Student: The target is a bacterial CinA C-terminal domain-containing protein: MIEISHKLVNALKERNLTLSTAESITGGLVAKLITDIPGSSKVYLGGIVAYSPKAKIEILKIDRKIVEMLGTVDPLVAELMSTNVRNLFKSDIGLSTTGIAGPDPIEGKPGNFSKQQKLCL

The starting nanobody is: QVQLQESGGGLVQAGGSLRLSCAKSGRTKSFYVMGWFRQAPGKEREFVAAIRIDGDRTNYADSVKGRFTILRDKGMNTAYLQMNSLEPEDTAVYYCAALRPSPHKYRSSEFWGQGTQVTVSS

Folding the sequences together gives this model.
């Protein structure tokens, strides 16, 4: 994971591109992995932890009907999270993660763990 | 070209049961999800239940969990809402809805039925 973060930050620096993140189940871990890399401040603008459906609707501006009908572990919802965070931060690239860890979201443990990730340019 | 038609509404006594159906017509690419919303007089439309085509995943409003069940046929041509233990507060016009992704707008295309009245008397 640390090697991937180095590659990402370096690739962004080489291309003069900026990145933002929208996380749910990862709880800020993606942002932390990026910010741990020296020089990340030149390419990483920030992120939103949109953990609840309300945060996806009100902060990330995803249509309420979409979140209500599709739930939070859906490719379209993940795509909208990445697109809308990119627009919110005015970054070149948006990256999203979302998922459901069953009825105990505090643990986030595997079992029937579902996860969606999207990249928006 | 795509139409949604609700049926099965009516008058029922409190504690009773009712089953709504929503049939789509026309040949079209699959809906991503089908579901139900309801609107009581003087209130905003609220979500009731939805079922996704992938793995029959379902979502319910808290107010109906344990009482309502959403089902579908193969191919997502018809969605059903089984409503049990009905209460007067369930009185509303029930609308069928379906979504299809719209990649150009960052929103889904929405499709709605005309609504069917459900009235629960004391």
């Amino acid at each position: 994971m640390i090697e991937i973060s180095h590659k990402l930050v370096n690739a962004l620096k080489e291309r003069n591109l900026t990145l933002s993140t929208a996380e749910s189940i990862t709880g800020g871990l993606v942002a932390k992995l990026i910010t741990d890399i020296p020089g990340s401040s030149k390419v990483y603008l920030g992120g939103i932890v949109a953990y609840s459906p309300k945060a996806k609707i009100e902060i990330l501006k995803i249509d309420r009907k979409i979140v209500e009908m599709l739930g939070t572990v859906d490719p379209l919802v993940a795509e909208l999270m990445s697109t809308n965070v990119r627009n919110l931060f005015k970054s070149d690239i948006g990256l999203s993660t979302t998922g459901i860890a069953g009825p105990d979201p505090i643990e986030g443990k595997p079992g029937n763990f579902s996860k969606q990730q999207k990249l928006c340019l | 070209q795509v139409q949604l038609q609700e049926s099965g509404g009516g008058l029922v006594q409190a504690g009773g049961s009712l089953r709504l159906s929503c049939a789509k017509s026309g040949r079209t690419k699959s809906f991503y999800v089908m579901g139900w919303f309801r609107q009581a007089p003087g209130k905003e439309r609220e979500f009731v239940a939805a079922i996704r085509i992938d793995g029959d995943r379902t979502n319910y409003a808290d107010s109906v969990k344990g009482r309502f069940t959403i089902l579908r046929d193969k191919g997502m041509n018809t969605a059903y809402l089984q409503m049990n233990s009905l209460e007067p507060e369930d009185t509303a016009v029930y609308y069928c809805a379906a979504l299809r992704p719209s990649p150009h707008k960052y929103r889904s295309s929405e499709f709605w039925g005309q609504g069917t009245q459900v009235t629960v008397s004391s």

Tutor: All structures and binding effects here are computed predictions, not measurements.

Student: Verdict on G35F+P101M in the binder, numbering sequentially along each chain?

Tutor: Strongly detrimental, by prediction. Binder G35 only grazes target M69, and binder P101 has no steady partner. The variant cannot be placed reliably; perhaps phenylalanine crowds that methionine. The starting design remains the incumbent.

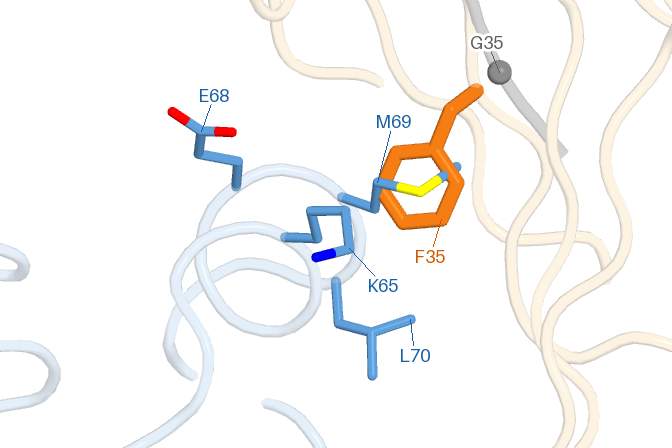
G35F overlaid on the earlier pose near target M69, with the old residue gray, the new orange and the target blue. Here and below, any dashes link polar atoms that lie close in one sampled model; only those that persist from model to model count as bonds in the text.

Student: Would Y106G be a gain or a loss for binding?

Tutor: A predicted gain, making this the incumbent. The CDR3 tyrosine rests against target T83, which glycine merely brushes. However, binder P103 now meets target L76 and E79, and binder R52 presses against target D74. Glycine's flexibility may let the loop settle better.

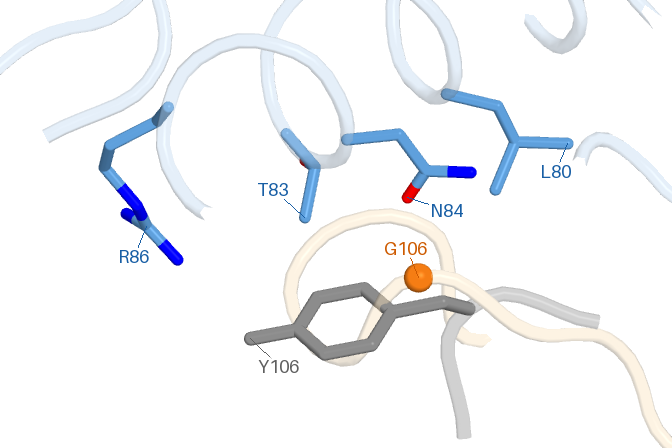
Y106G near target L80, T83 and N84.

Student: Hypothetically, would Y32M+R52Y+L99Y make binding worse or better?

Tutor: Far worse in the model, with no dependable pose. In the incumbent, Y32 hydrogen-bonds to target D74, R52 forms a salt bridge with it, and L99 lies against target I66 and M69. Losing those polar bonds or crowding the leucine's site could be responsible.

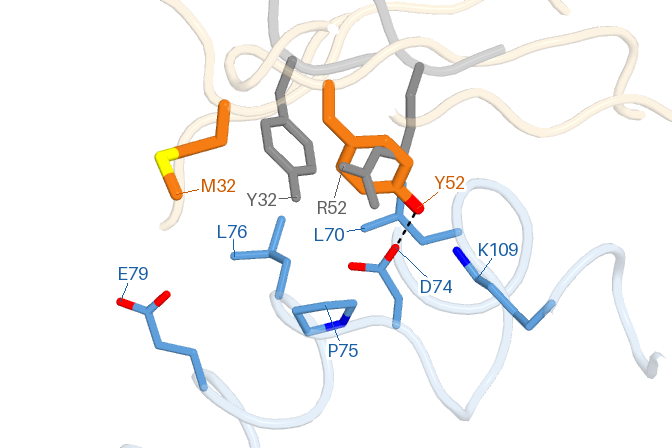
R52Y and Y32M near target L70, D74 and L76.

Student: Rate V33I+A50P+L99S as positive, negative or null for affinity.

Tutor: Sharply negative, the prediction says, with no convincing placement. All three original residues touch target M69. Serine offers less hydrophobic surface and proline may distort the strand, but their effects cannot be separated.

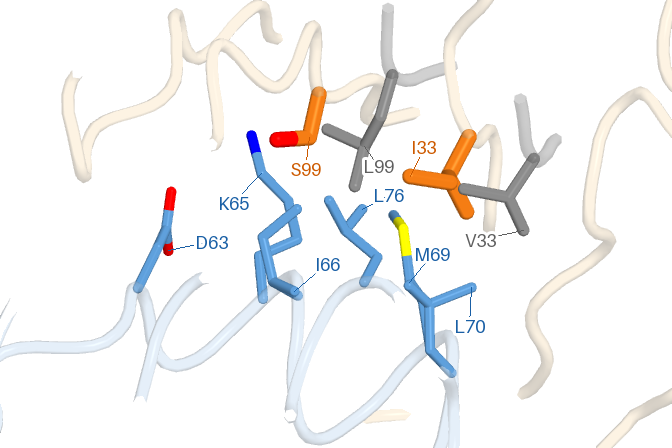
V33I and L99S near target I66, M69 and L70.

Student: What does A97P+P103D+E110D do to affinity?

Tutor: It is predicted to reduce it greatly. Binder P103 contacts target L76, E79 and L80, and its backbone hydrogen-bonds to target T83. Aspartate loses all that, possibly repelled by E79. Binder D110 keeps the salt bridge to target K65, which the new proline also touches.

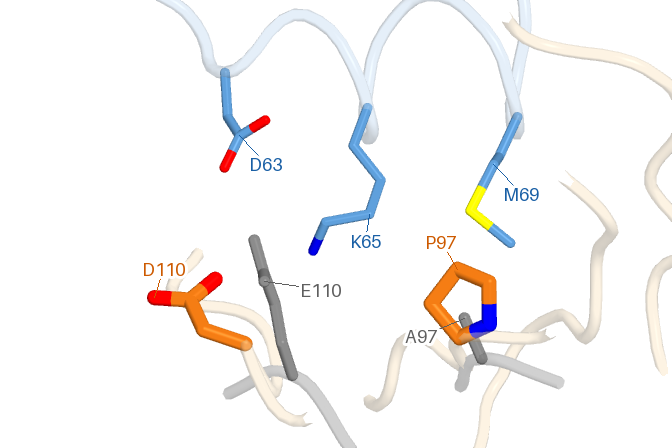
E110D and A97P near target D63, K65 and M69.

Student: If we swap in Y32T+G106L+S108K, does the binder hold on differently?

Tutor: Yes, its modelled hold weakens. Threonine keeps target L70 but loses tyrosine's contacts with target D74 and L76, presumably being too short. Neither the new leucine nor the lysine finds a steady partner, and binder P103 loses its hydrogen bond.

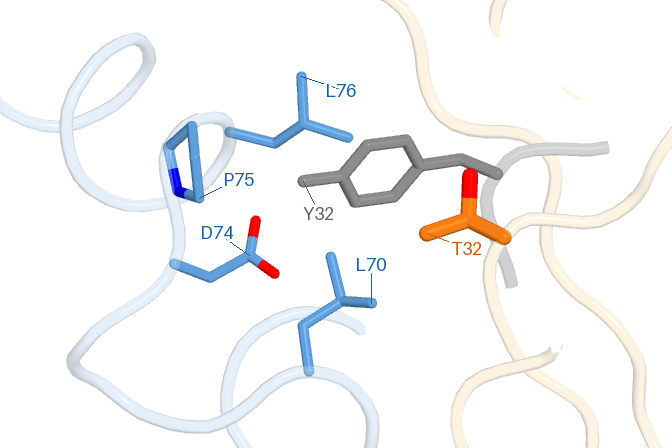
Y32T near target L70, D74 and L76.

Student: Verdict on R52I+E110L?

Tutor: Beneficial, by prediction, and both substitutions enter the incumbent. Isoleucine stays against target L70, while binder R57 takes over the salt bridge to target D74. Leucine gives up the bridge to target K65, removes a like charge near target D63, and nestles against K65, I66 and M69 there. This step isolates neither change.

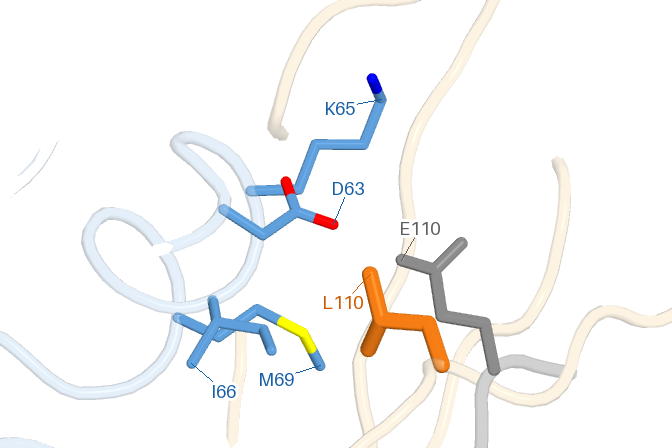
E110L near target D63, K65, I66 and M69.

Student: Would G35K+S102G+K105N be a gain or a loss?

Tutor: A large computed loss, leaving no trustworthy pose. The original residues only skim target M69, E79 and T83, respectively. A long, charged lysine may be hard to accommodate beside that methionine.

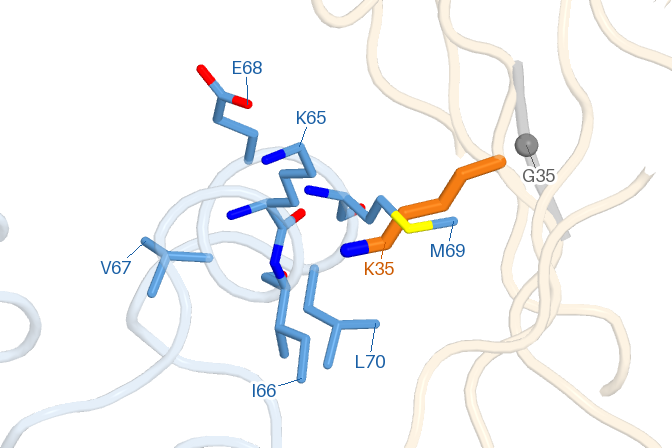
G35K overlaid on the earlier pose near target M69.

Student: Would D54N+L110D make binding worse or better?

Tutor: Neither, as modelled, so the incumbent stays. Binder position 54 hardly participates either way. Aspartate at 110 trades contact with target I66 and M69 for a salt bridge to target K65, while binder R57 gains contacts. Leucine apparently is not essential here.

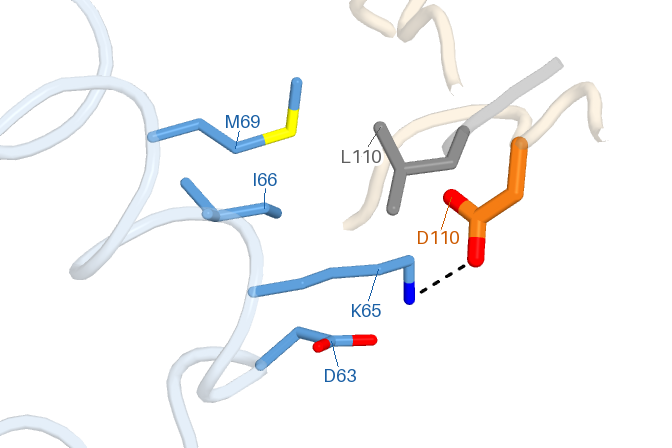
L110D near target D63 and K65.

Student: Is K105T+S108V positive, negative or null for affinity?

Tutor: Null is the prediction, and neither is kept. Threonine, like lysine, just grazes target T83. Valine fits against target I66, L76 and L80 more closely than serine, but binder L110 loses target I66 and M69, perhaps cancelling the benefit.

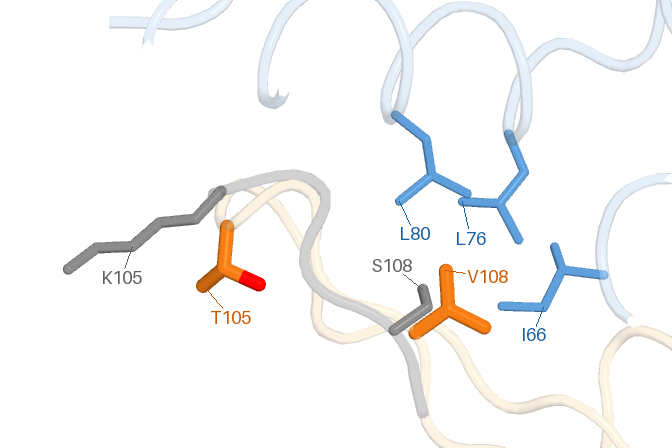
S108V and K105T with target I66, L76 and L80.

Student: What does Y32H+G35S+A50G do to affinity?

Tutor: It reduces predicted affinity severely, and no reliable complex emerges. Histidine may not reproduce tyrosine's hydrogen bond to target D74, while the other substitutions reshape the surface that receives target M69.

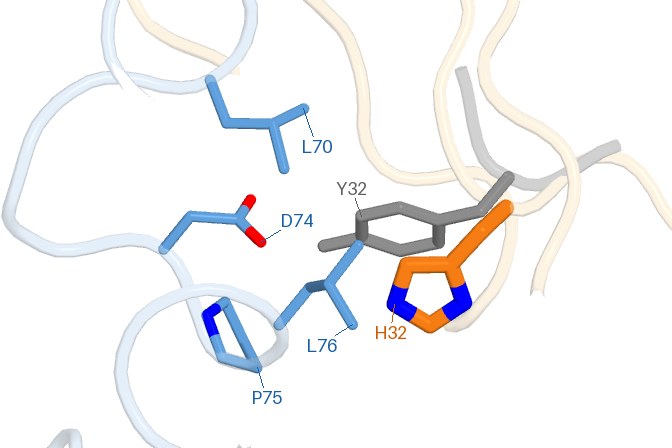
Y32H near target L70, D74 and L76.

Student: With V33F+S108F, does the binder hold on differently?

Tutor: Yes, it is expected to hold far less well. Binder F33 retains target M69 and L70, and binder F108 reaches target I66 and L80. Yet binder Y32 and L99 both lose target L76, suggesting that the rings displace their neighbours.

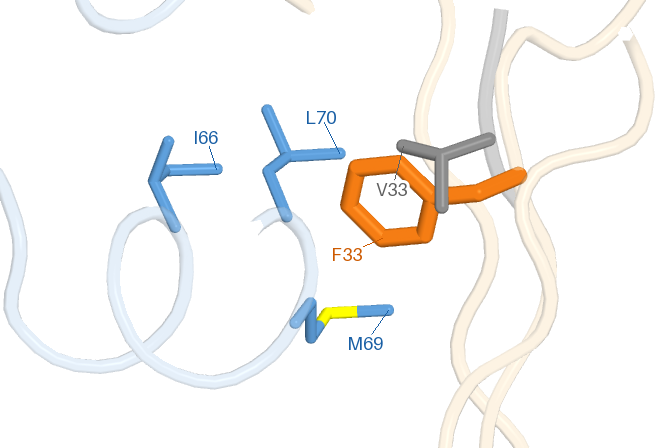
V33F near target I66, M69 and L70.

Student: Verdict on G35T+L99V+L110F?

Tutor: Highly detrimental in the prediction, with no credible placement. The two leucines cover target K65, I66, M69 and L76 between them. The replacements may fit poorly, or threonine may crowd target M69 where glycine leaves room.

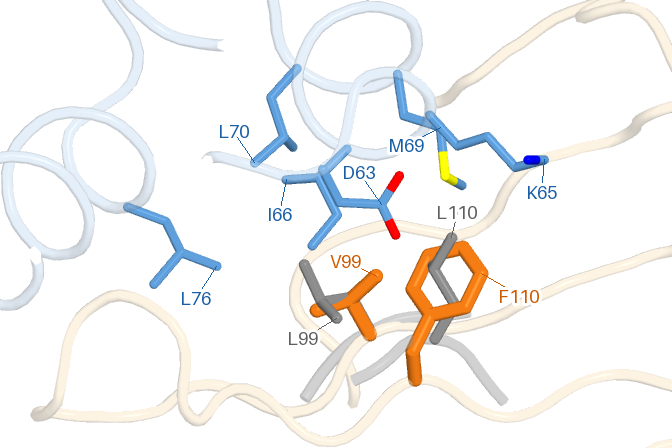
L110F and L99V overlaid on the earlier pose near target K65, I66 and M69.

Student: Would V33A+L99I+S108V be a gain or a loss?

Tutor: A predicted gain, and all three join the incumbent. Alanine draws back from target M69 and L70, while isoleucine picks up both, keeping target I66 but leaving L76. Valine engages target I66, L76 and L80. Since the earlier step containing S108V is neutral, repacking at binder positions 33 and 99 plausibly contributes.

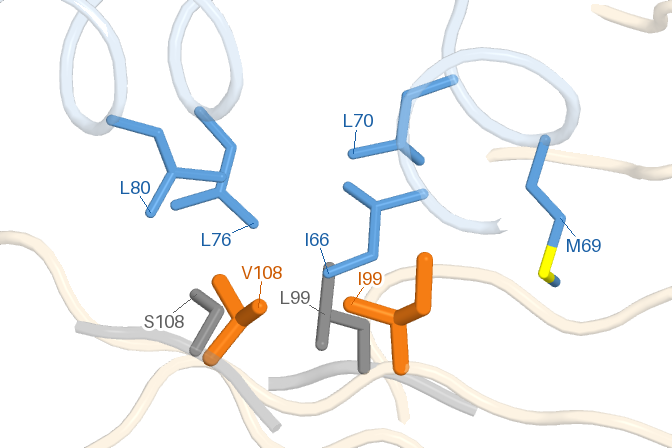
L99I and S108V near target I66, M69, L70, L76 and L80.

Student: Would P101F make binding worse or better?

Tutor: Neither, by computation, so proline stays. Phenylalanine keeps target L76 and adds target E79, but binder V108 slips off target I66, apparently an even trade.

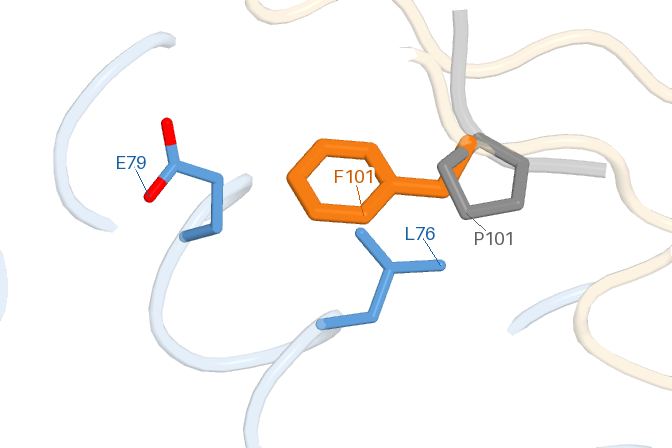
P101F near target L76 and E79.

Student: Rate I53A+P101F+R107E for affinity.

Tutor: Null, the model says, and the incumbent stands. Phenylalanine makes the same trade. Binder position 53 has no steady partner before or after, and 107 loses only a glancing touch on target L80.

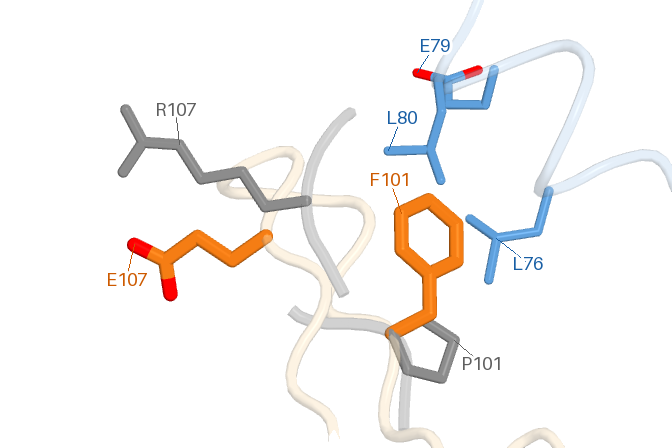
P101F and R107E with target L76, E79 and L80.

Student: Which design comes out best?

Tutor: The one carrying V33A+R52I+L99I+Y106G+S108V+E110L. It is predicted to bind far better than the start, with a confidently modelled interface: QVQLQESGGGLVQAGGSLRLSCAKSGRTKSFYAMGWFRQAPGKEREFVAAIIIDGDRTNYADSVKGRFTILRDKGMNTAYLQMNSLEPEDTAVYYCAAIRPSPHKGRVSLFWGQGTQVTVSS

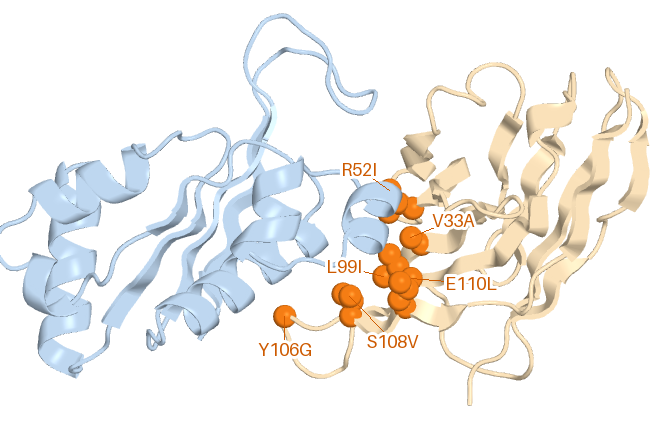
The final complex, with the target pale blue, the binder pale orange and changed side chains as orange spheres.

Student: So what does this target want from a binder?

Tutor: The predictions favor closely fitted hydrophobic cover for target I66, M69, L70, L76 and L80. Binder I52, I99 and V108 supply it with branched aliphatic side chains. The framework aromatics F37, F47 and W112 lie along target K65, E68 and M69, while the binder's small A50 and A97 also meet that methionine, and N59 hydrogen-bonds to its backbone. Target D74 provides the polar anchor, taking a hydrogen bond from binder Y32 and a salt bridge from binder R57.

On the binder, the predictions favor keeping Y32, G35 and P103, with glycine at 106, whereas 101 and 110 tolerate some variety. They disfavor extra bulk at 33 or 35, proline at 50 or 97, and serine, valine or tyrosine at 99. Those warnings all come from combined substitutions, so individual blame remains uncertain.